Engineer: The target is an ArnR1-like winged helix-turn-helix domain-containing protein from Nitrososphaeria: MDKRNRFEIVADILTVLEREGAMYKTQIANKCNLDTRMLGRYIDMLLDARLITHDPDQPRAFIITDEGRRYLILYRRIKQMLSDYEFNLH

The starting nanobody, numbered sequentially along its chain, is: QVQLQESGGGLVQAGGSLRLSCAASGNILFIAIMGWYRQAPGKERELVASIFFDGRTGYADSVKGRFTISRDNAKNTVYLQMNSLKPEDTAVYYCAALTFEGVDSGRPRSDAYDYWGQGTQVTVSS

In silico complex, binder last:
């Protein structure tokens, strides 16, 4: 219904990997309700940012990294903080 | 690491318009806020406009109604459309970015942003 922004999609992907462990691209697309073409772009961004990596035991599968877990915690904290009150930029 | 590249500055007559661009590259998933600051000679750097990761925007009172900040996510570029320019708008305009970590640390001082561009001169003649 609502179109998720980039950061919401990133957070969804990281959440699924944190919860489920190693997953193939098609499994991530299914769980996150993403077009597989769109997911490919997000996977590239997440690999480049080192938030995910290839599973050493299943090289076509992806796993969340420690940096990815830290990112997810930080993103959730900031999102909650901003939704609770207006930020003044002065 | 994030790199910011401004463009679009120049000389314009009062009442005129300019559009500034700031292209971001590198680890852009870590950026929570992008914004424009300006600094006139002998004055402190001041916030002009900001745009959050969720699309919310903010403006300094001195530019409200005249300036518009926007983002093209496909190009990772933030714009500042400056209309009805006044001589008082003459300054070096800097693009800046604040990471999620920077917001979380509670470091919003006048120069608290994590990354800065080199600046672009805007000169408004009478």
């Amino acid at each position: 219904m609502d179109k998720r922004n980039r950061f919401e999609i990133v957070a969804d992907i990281l959440t699924v990997l944190e919860r489920e462990g190693a997953m193939y691209k098609t499994q991530i697309a299914n769980k996150c309700n993403l077009d597989t073409r769109m997911l490919g772009r997000y996977i590239d961004m997440l690999l480049d940012a080192r938030l995910i990596t290839h599973d050493p035991d299943q090289p076509r599968a992806f796993i969340i990294t420690d940096e990815g877990r830290r990112y997810l915690i930080l993103y959730r904290r900031i999102k909650q903080m901003l939704s609770d009150y207006e930020f003044n930029l002065h | 690491q994030v790199q910011l590249q401004e463009s679009g500055g120049g000389l314009v007559q009062a009442g005129g318009s300019l559009r500034l661009s700031c292209a971001a590259s590198g680890n852009i998933l870590f950026i929570a806020i992008m914004g424009w600051y300006r600094q006139a000679p002998g004055k402190e750097r001041e916030l002009v406009a900001s745009i959050f990761f969720d699309g919310r925007t903010g403006y300094a009172d001195s530019v409200k109604g005249r300036f518009t900040i926007s983002r093209d996510n496909a190009k990772n570029t933030v714009y500042l459309q400056m209309n009805s320019l006044k001589p008082e708008d003459t300054a070096v305009y800097y693009c800046a970015a604040l990471t999620f970590e920077g917001v979380d640390s509670g470091r919003p001082r006048s120069d608290a942003y994590d990354y800065w561009g080199q600046g672009t001169q805007v000169t408004v003649s009478s």

Where do they meet?

Analyst: On a largely hydrophobic, helical surface. The binder's CDR1 lies against target Val10, Met45 and Tyr71, CDR2 against Phe7, Tyr75 and Leu82, and CDR3 against Leu74, Arg77 and Ile78. Structures and outcomes alike come from computer predictions, with nothing measured.

Engineer: What do Phe53Tyr and Asp54Tyr do in CDR2?

Analyst: The design ranks worse than the start, which remains the working design. Tyr54 reaches target Leu82 and hydrogen-bonds to Glu86, but Tyr53 loses target Lys79, and binder Arg56 trades its hydrogen bond to the Leu82 backbone for a salt bridge with Glu86. The new polar contacts apparently don't compensate.

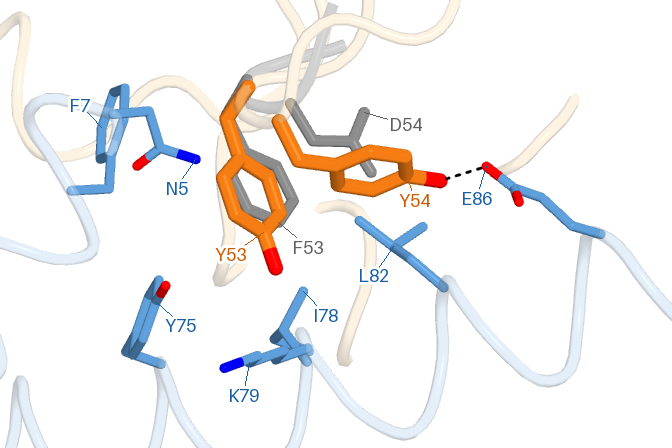
Phe53Tyr and Asp54Tyr near target Lys79, Leu82 and Glu86, with old side chains gray, new ones orange and target residues blue. Dashes in these pictures mark polar contacts in a single prediction; the text counts only contacts that most of the models share.

Engineer: And Ile31Val in CDR1 with Val103Ile in CDR3?

Analyst: This scores above the start and becomes the working design. Position 31 still grazes target Phe7, and 103 still rests on target Ile78. A longer side chain may fit Ile78 more snugly, but these unchanged contacts don't explain the gain.

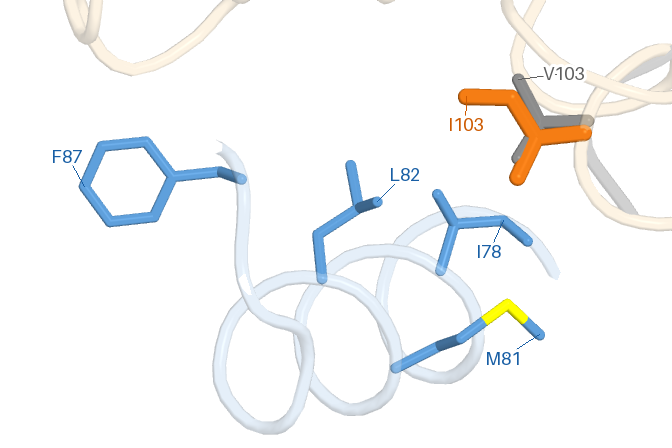
Val103Ile beside target Ile78, Met81 and Leu82.

Engineer: How about Arg56Asn and Gly58Leu in CDR2?

Analyst: The calculation disfavors them, so both are dropped. Leu58 finds target Leu89, but the shorter Asn56 loses arginine's hydrogen bond to the target's Leu82 backbone, possibly the more valuable contact.

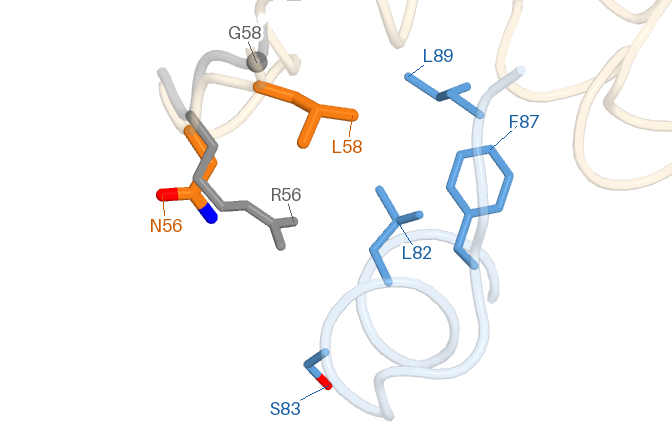
Arg56Asn and Gly58Leu near target Leu82 and Leu89.

Engineer: Staying in that loop, Phe52Asp, Arg56Phe and Tyr59Ile?

Analyst: They score far below the working design. Phe52 lay against target Leu82 and Phe87, whereas Asp52 only brushes Leu82, and a charge probably suits that greasy patch poorly. Phe56 cannot supply arginine's hydrogen bond, and Ile59 merely skims target Leu89.

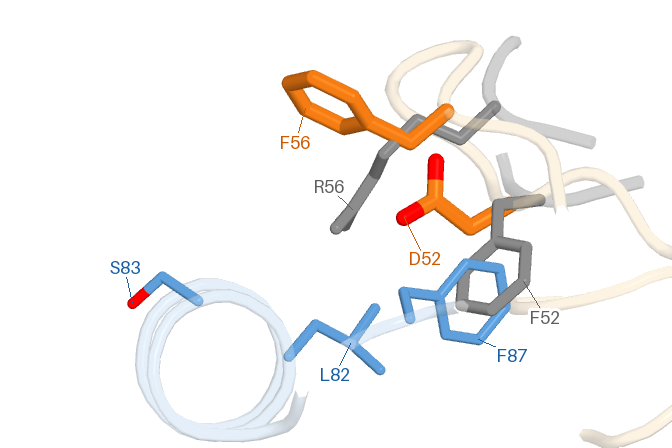
Phe52Asp and Arg56Phe near target Leu82 and Phe87.

Engineer: What about Asp54Gln and Thr57Trp, also in CDR2?

Analyst: The pair is predicted to be strongly deleterious. Asp54 grazed target Asn5; Gln54 adds faint contact with Lys79 and Leu82, while Trp57 just reaches target Glu86. The contacts don't account for such a drop.

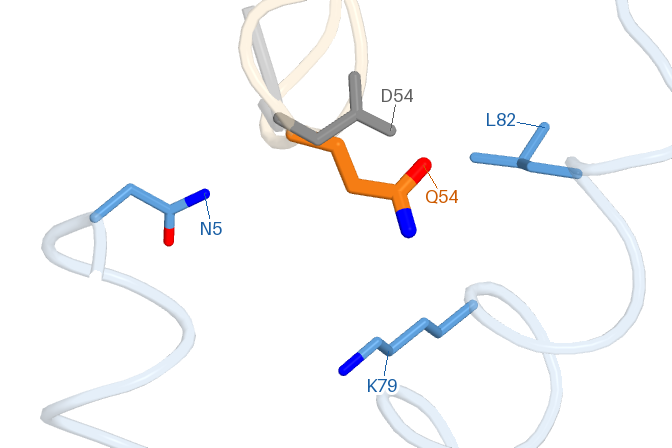
Asp54Gln near target Asn5, Lys79 and Leu82.

Engineer: Take Leu29Val and Phe30Leu in CDR1, with Phe100Trp in CDR3.

Analyst: That ranks far worse. Val29 keeps leucine's contacts, Leu30 leaves target Tyr71 for Ala49 and Leu51, and Trp100 adds a hydrogen bond to Tyr71. Elsewhere, contacts with target Arg6 and Leu89 disappear, so the reshaped side chains may seat the binder less well.

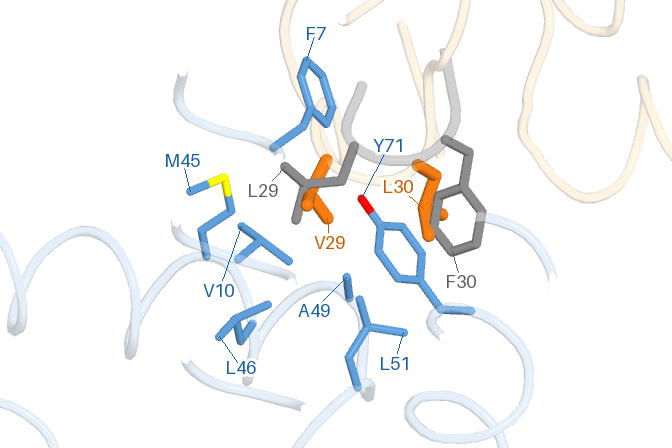
Leu29Val and Phe30Leu among target Val10, Met45, Ala49, Leu51 and Tyr71.

Engineer: What of Ile28Tyr and Leu29Ser in CDR1, plus Phe52Tyr in CDR2?

Analyst: They are heavily disfavored, and the prediction cannot place the binder reliably. Leu29 nestled against target Val10 and Met45, so a small polar serine could leave a hydrophobic hollow unfilled, though the other swaps may contribute.

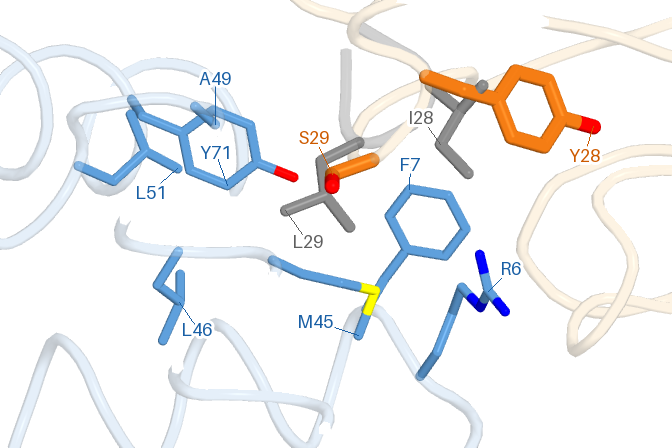
Leu29Ser and Ile28Tyr, laid onto the earlier design's pose, near target Arg6, Phe7 and Met45.

Engineer: Suppose all three loops change, with Phe30Leu, Phe53Tyr and Ile103Trp?

Analyst: The result scores below the working design. Leu30 adds target Leu51 and Trp103 adds target Leu82, but Tyr53 again loses target Lys79. The binder's Phe100 also lets go of target Leu74, suggesting that the added contacts come at the expense of existing packing.

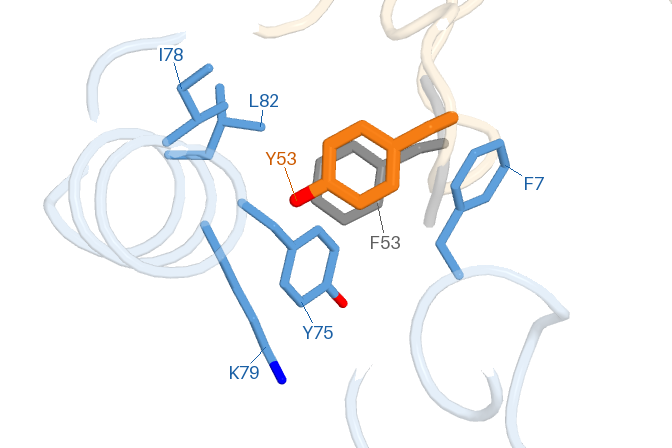
Phe53Tyr among target Phe7, Tyr75, Lys79 and Leu82.

Engineer: And two tryptophans in CDR2, Arg56Trp and Gly58Trp?

Analyst: That design ranks much worse. Trp56 leans on target Glu86 in place of the hydrogen bond to the Leu82 backbone, and Trp58 finds no lasting partner. Contacts with target Phe87 and Leu89 also go, perhaps through crowding.

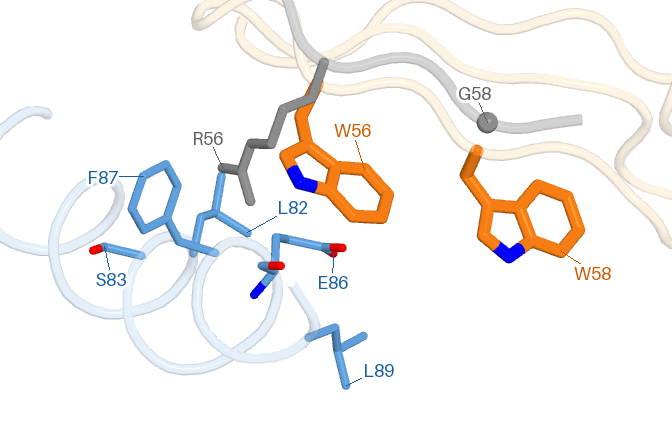
Arg56Trp and Gly58Trp near target Leu82, Glu86, Phe87 and Leu89.

Engineer: How do Phe30Gly and Val31Ile in CDR1 fare with Asp114Tyr in CDR3?

Analyst: They score far lower, with no trustworthy binding arrangement. Isoleucine at 31 restores the starting residue, and Asp114 had no stable target contact. That makes Gly30 the likeliest cause, since it removes the ring resting on target Tyr71 and may loosen the loop.

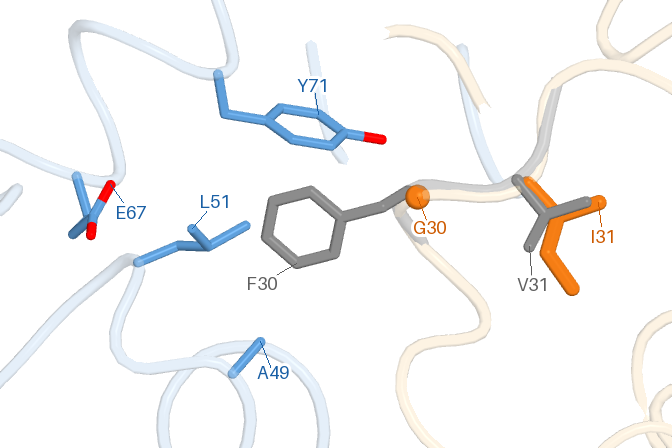
Phe30Gly and Val31Ile near target Ala49, Leu51 and Tyr71.

Engineer: Within CDR3, what about Phe100His and Glu101Trp?

Analyst: The calculation strongly disfavors them and leaves the binder's position uncertain. Phe100 sat among target Phe7, Leu74, Tyr75 and Ile78, a hydrophobic setting that probably suits polar histidine poorly. Trp101, replacing a residue that grazed Leu74, may also crowd the site.

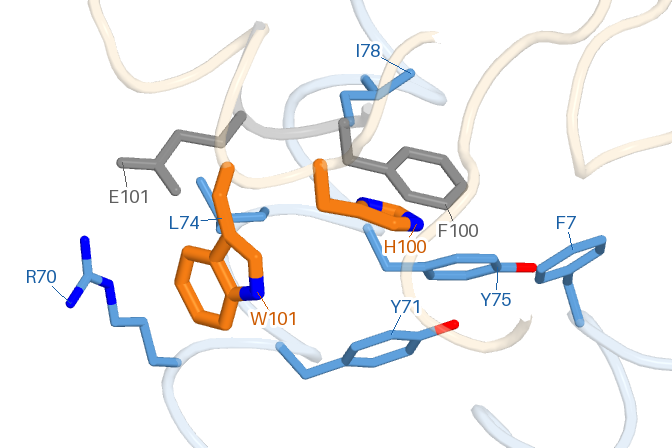
Phe100His and Glu101Trp near target Phe7, Leu74, Tyr75 and Ile78.

Engineer: Consider Val31Arg in CDR1, with Asp54Asn and Tyr59Phe in CDR2.

Analyst: These rank far worse, and no dependable complex emerges. The old residues made at most light contact, with target Phe7 and Asn5. A long, charged arginine may fit badly beside Phe7, but that is a guess.

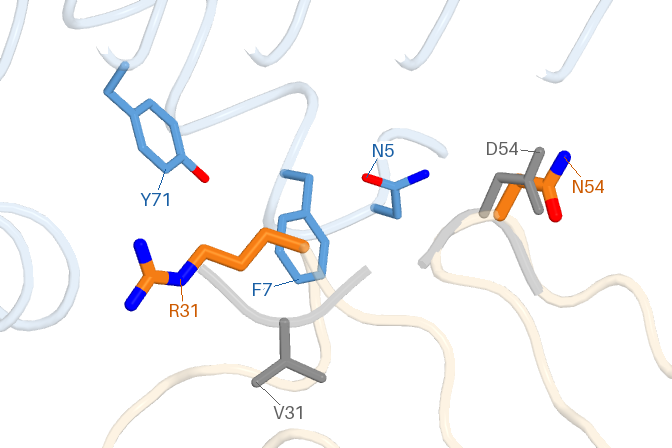
Asp54Asn and Val31Arg, laid onto the earlier design's pose, near target Asn5, Phe7 and Tyr71.

Engineer: What if Tyr59Phe comes with Asp104Val and Arg109Phe in CDR3?

Analyst: The combination is predicted to be highly deleterious. Val104 keeps aspartate's contacts with target Leu74 and Ile78 but forfeits the salt bridge to Arg77. Phe109 exchanges a hydrogen bond to the target's Asn88 backbone for contact with Phe87, while position 59 stays clear. Those polar links plausibly matter more than extra hydrophobic surface.

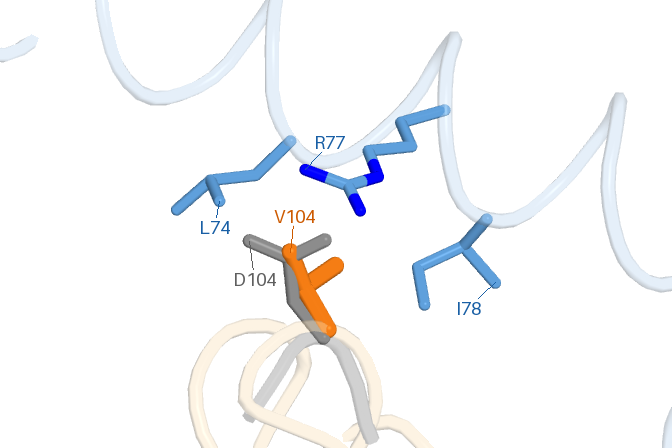
Asp104Val beside target Leu74, Arg77 and Ile78.

Engineer: And Phe53Ile with Arg56Tyr in CDR2?

Analyst: They fall far below the working design, without a credible docked structure. The swaps remove both the ring spanning target Phe7, Tyr75, Lys79 and Leu82 and the arginine bonded to the Leu82 backbone. Either loss could be responsible.

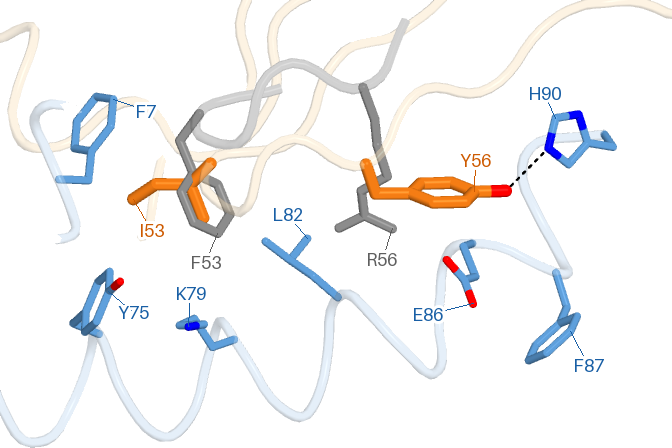
Phe53Ile and Arg56Tyr near target Phe7, Tyr75, Lys79 and Leu82.

Engineer: How about Asp54Trp and Gly58Ala in the same loop?

Analyst: That pair is strongly disfavored. Trp54 settles against target Leu82, but binder Arg56 loses its hydrogen bond there, as it does alongside Tyr54. A large ring at 54 may displace the arginine. Ala58, like glycine, makes no lasting contact.

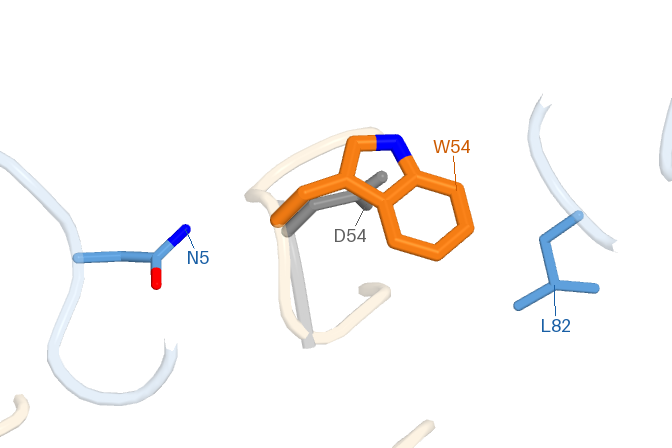
Asp54Trp between target Asn5 and Leu82.

Engineer: What do Ile28Phe and Leu29Ile in CDR1 do with Phe53Trp in CDR2?

Analyst: The design ranks better, and all three are carried forward. Where Ile28 only brushed target Arg6 and Phe7, Phe28 lies against both and against Met45. Ile29 adds packing with target Phe7 and Tyr71, keeping its backbone hydrogen bond to Tyr71. Trp53 retains all of phenylalanine's partners and hydrogen-bonds to target Tyr75. Fuller coverage probably outweighs lost framework hydrogen bonds to target Arg6, though no single swap can claim the credit.

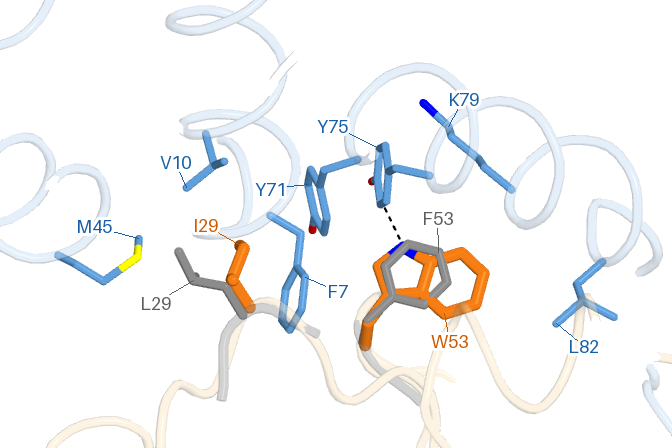
Leu29Ile and Phe53Trp among target Phe7, Val10, Met45, Tyr71, Tyr75 and Leu82.

Engineer: Which design is best overall?

Analyst: That one, combining Ile28Phe, Leu29Ile, Ile31Val, Phe53Trp and Val103Ile. It ranks far better than the start, with a confidently predicted interface: QVQLQESGGGLVQAGGSLRLSCAASGNFIFVAIMGWYRQAPGKERELVASIFWDGRTGYADSVKGRFTISRDNAKNTVYLQMNSLKPEDTAVYYCAALTFEGIDSGRPRSDAYDYWGQGTQVTVSS

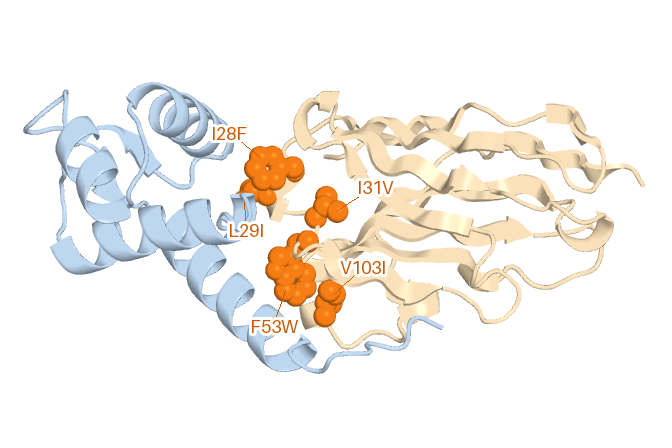
The whole final complex, with the target pale blue, the binder pale orange and side chains that differ from the start as orange spheres.

Engineer: So what does this target want from a binder?

Analyst: The predictions favor hydrophobic coverage around target Phe7, with aromatic rings at binder positions 28, 30, 53 and 100, notably tryptophan at 53. They favor isoleucine at 29, against target Val10 and Met45, and at 103, against Ile78. Polar anchors appear worth keeping too: binder Arg56 for the target's Leu82 backbone, and Asp104 for target Arg77.

They disfavor designs with small or polar replacements at binder positions 29, 30, 52 and 100, or added bulk at 54, 57 and 58. Since the swaps come in groups, each positional preference remains an inference.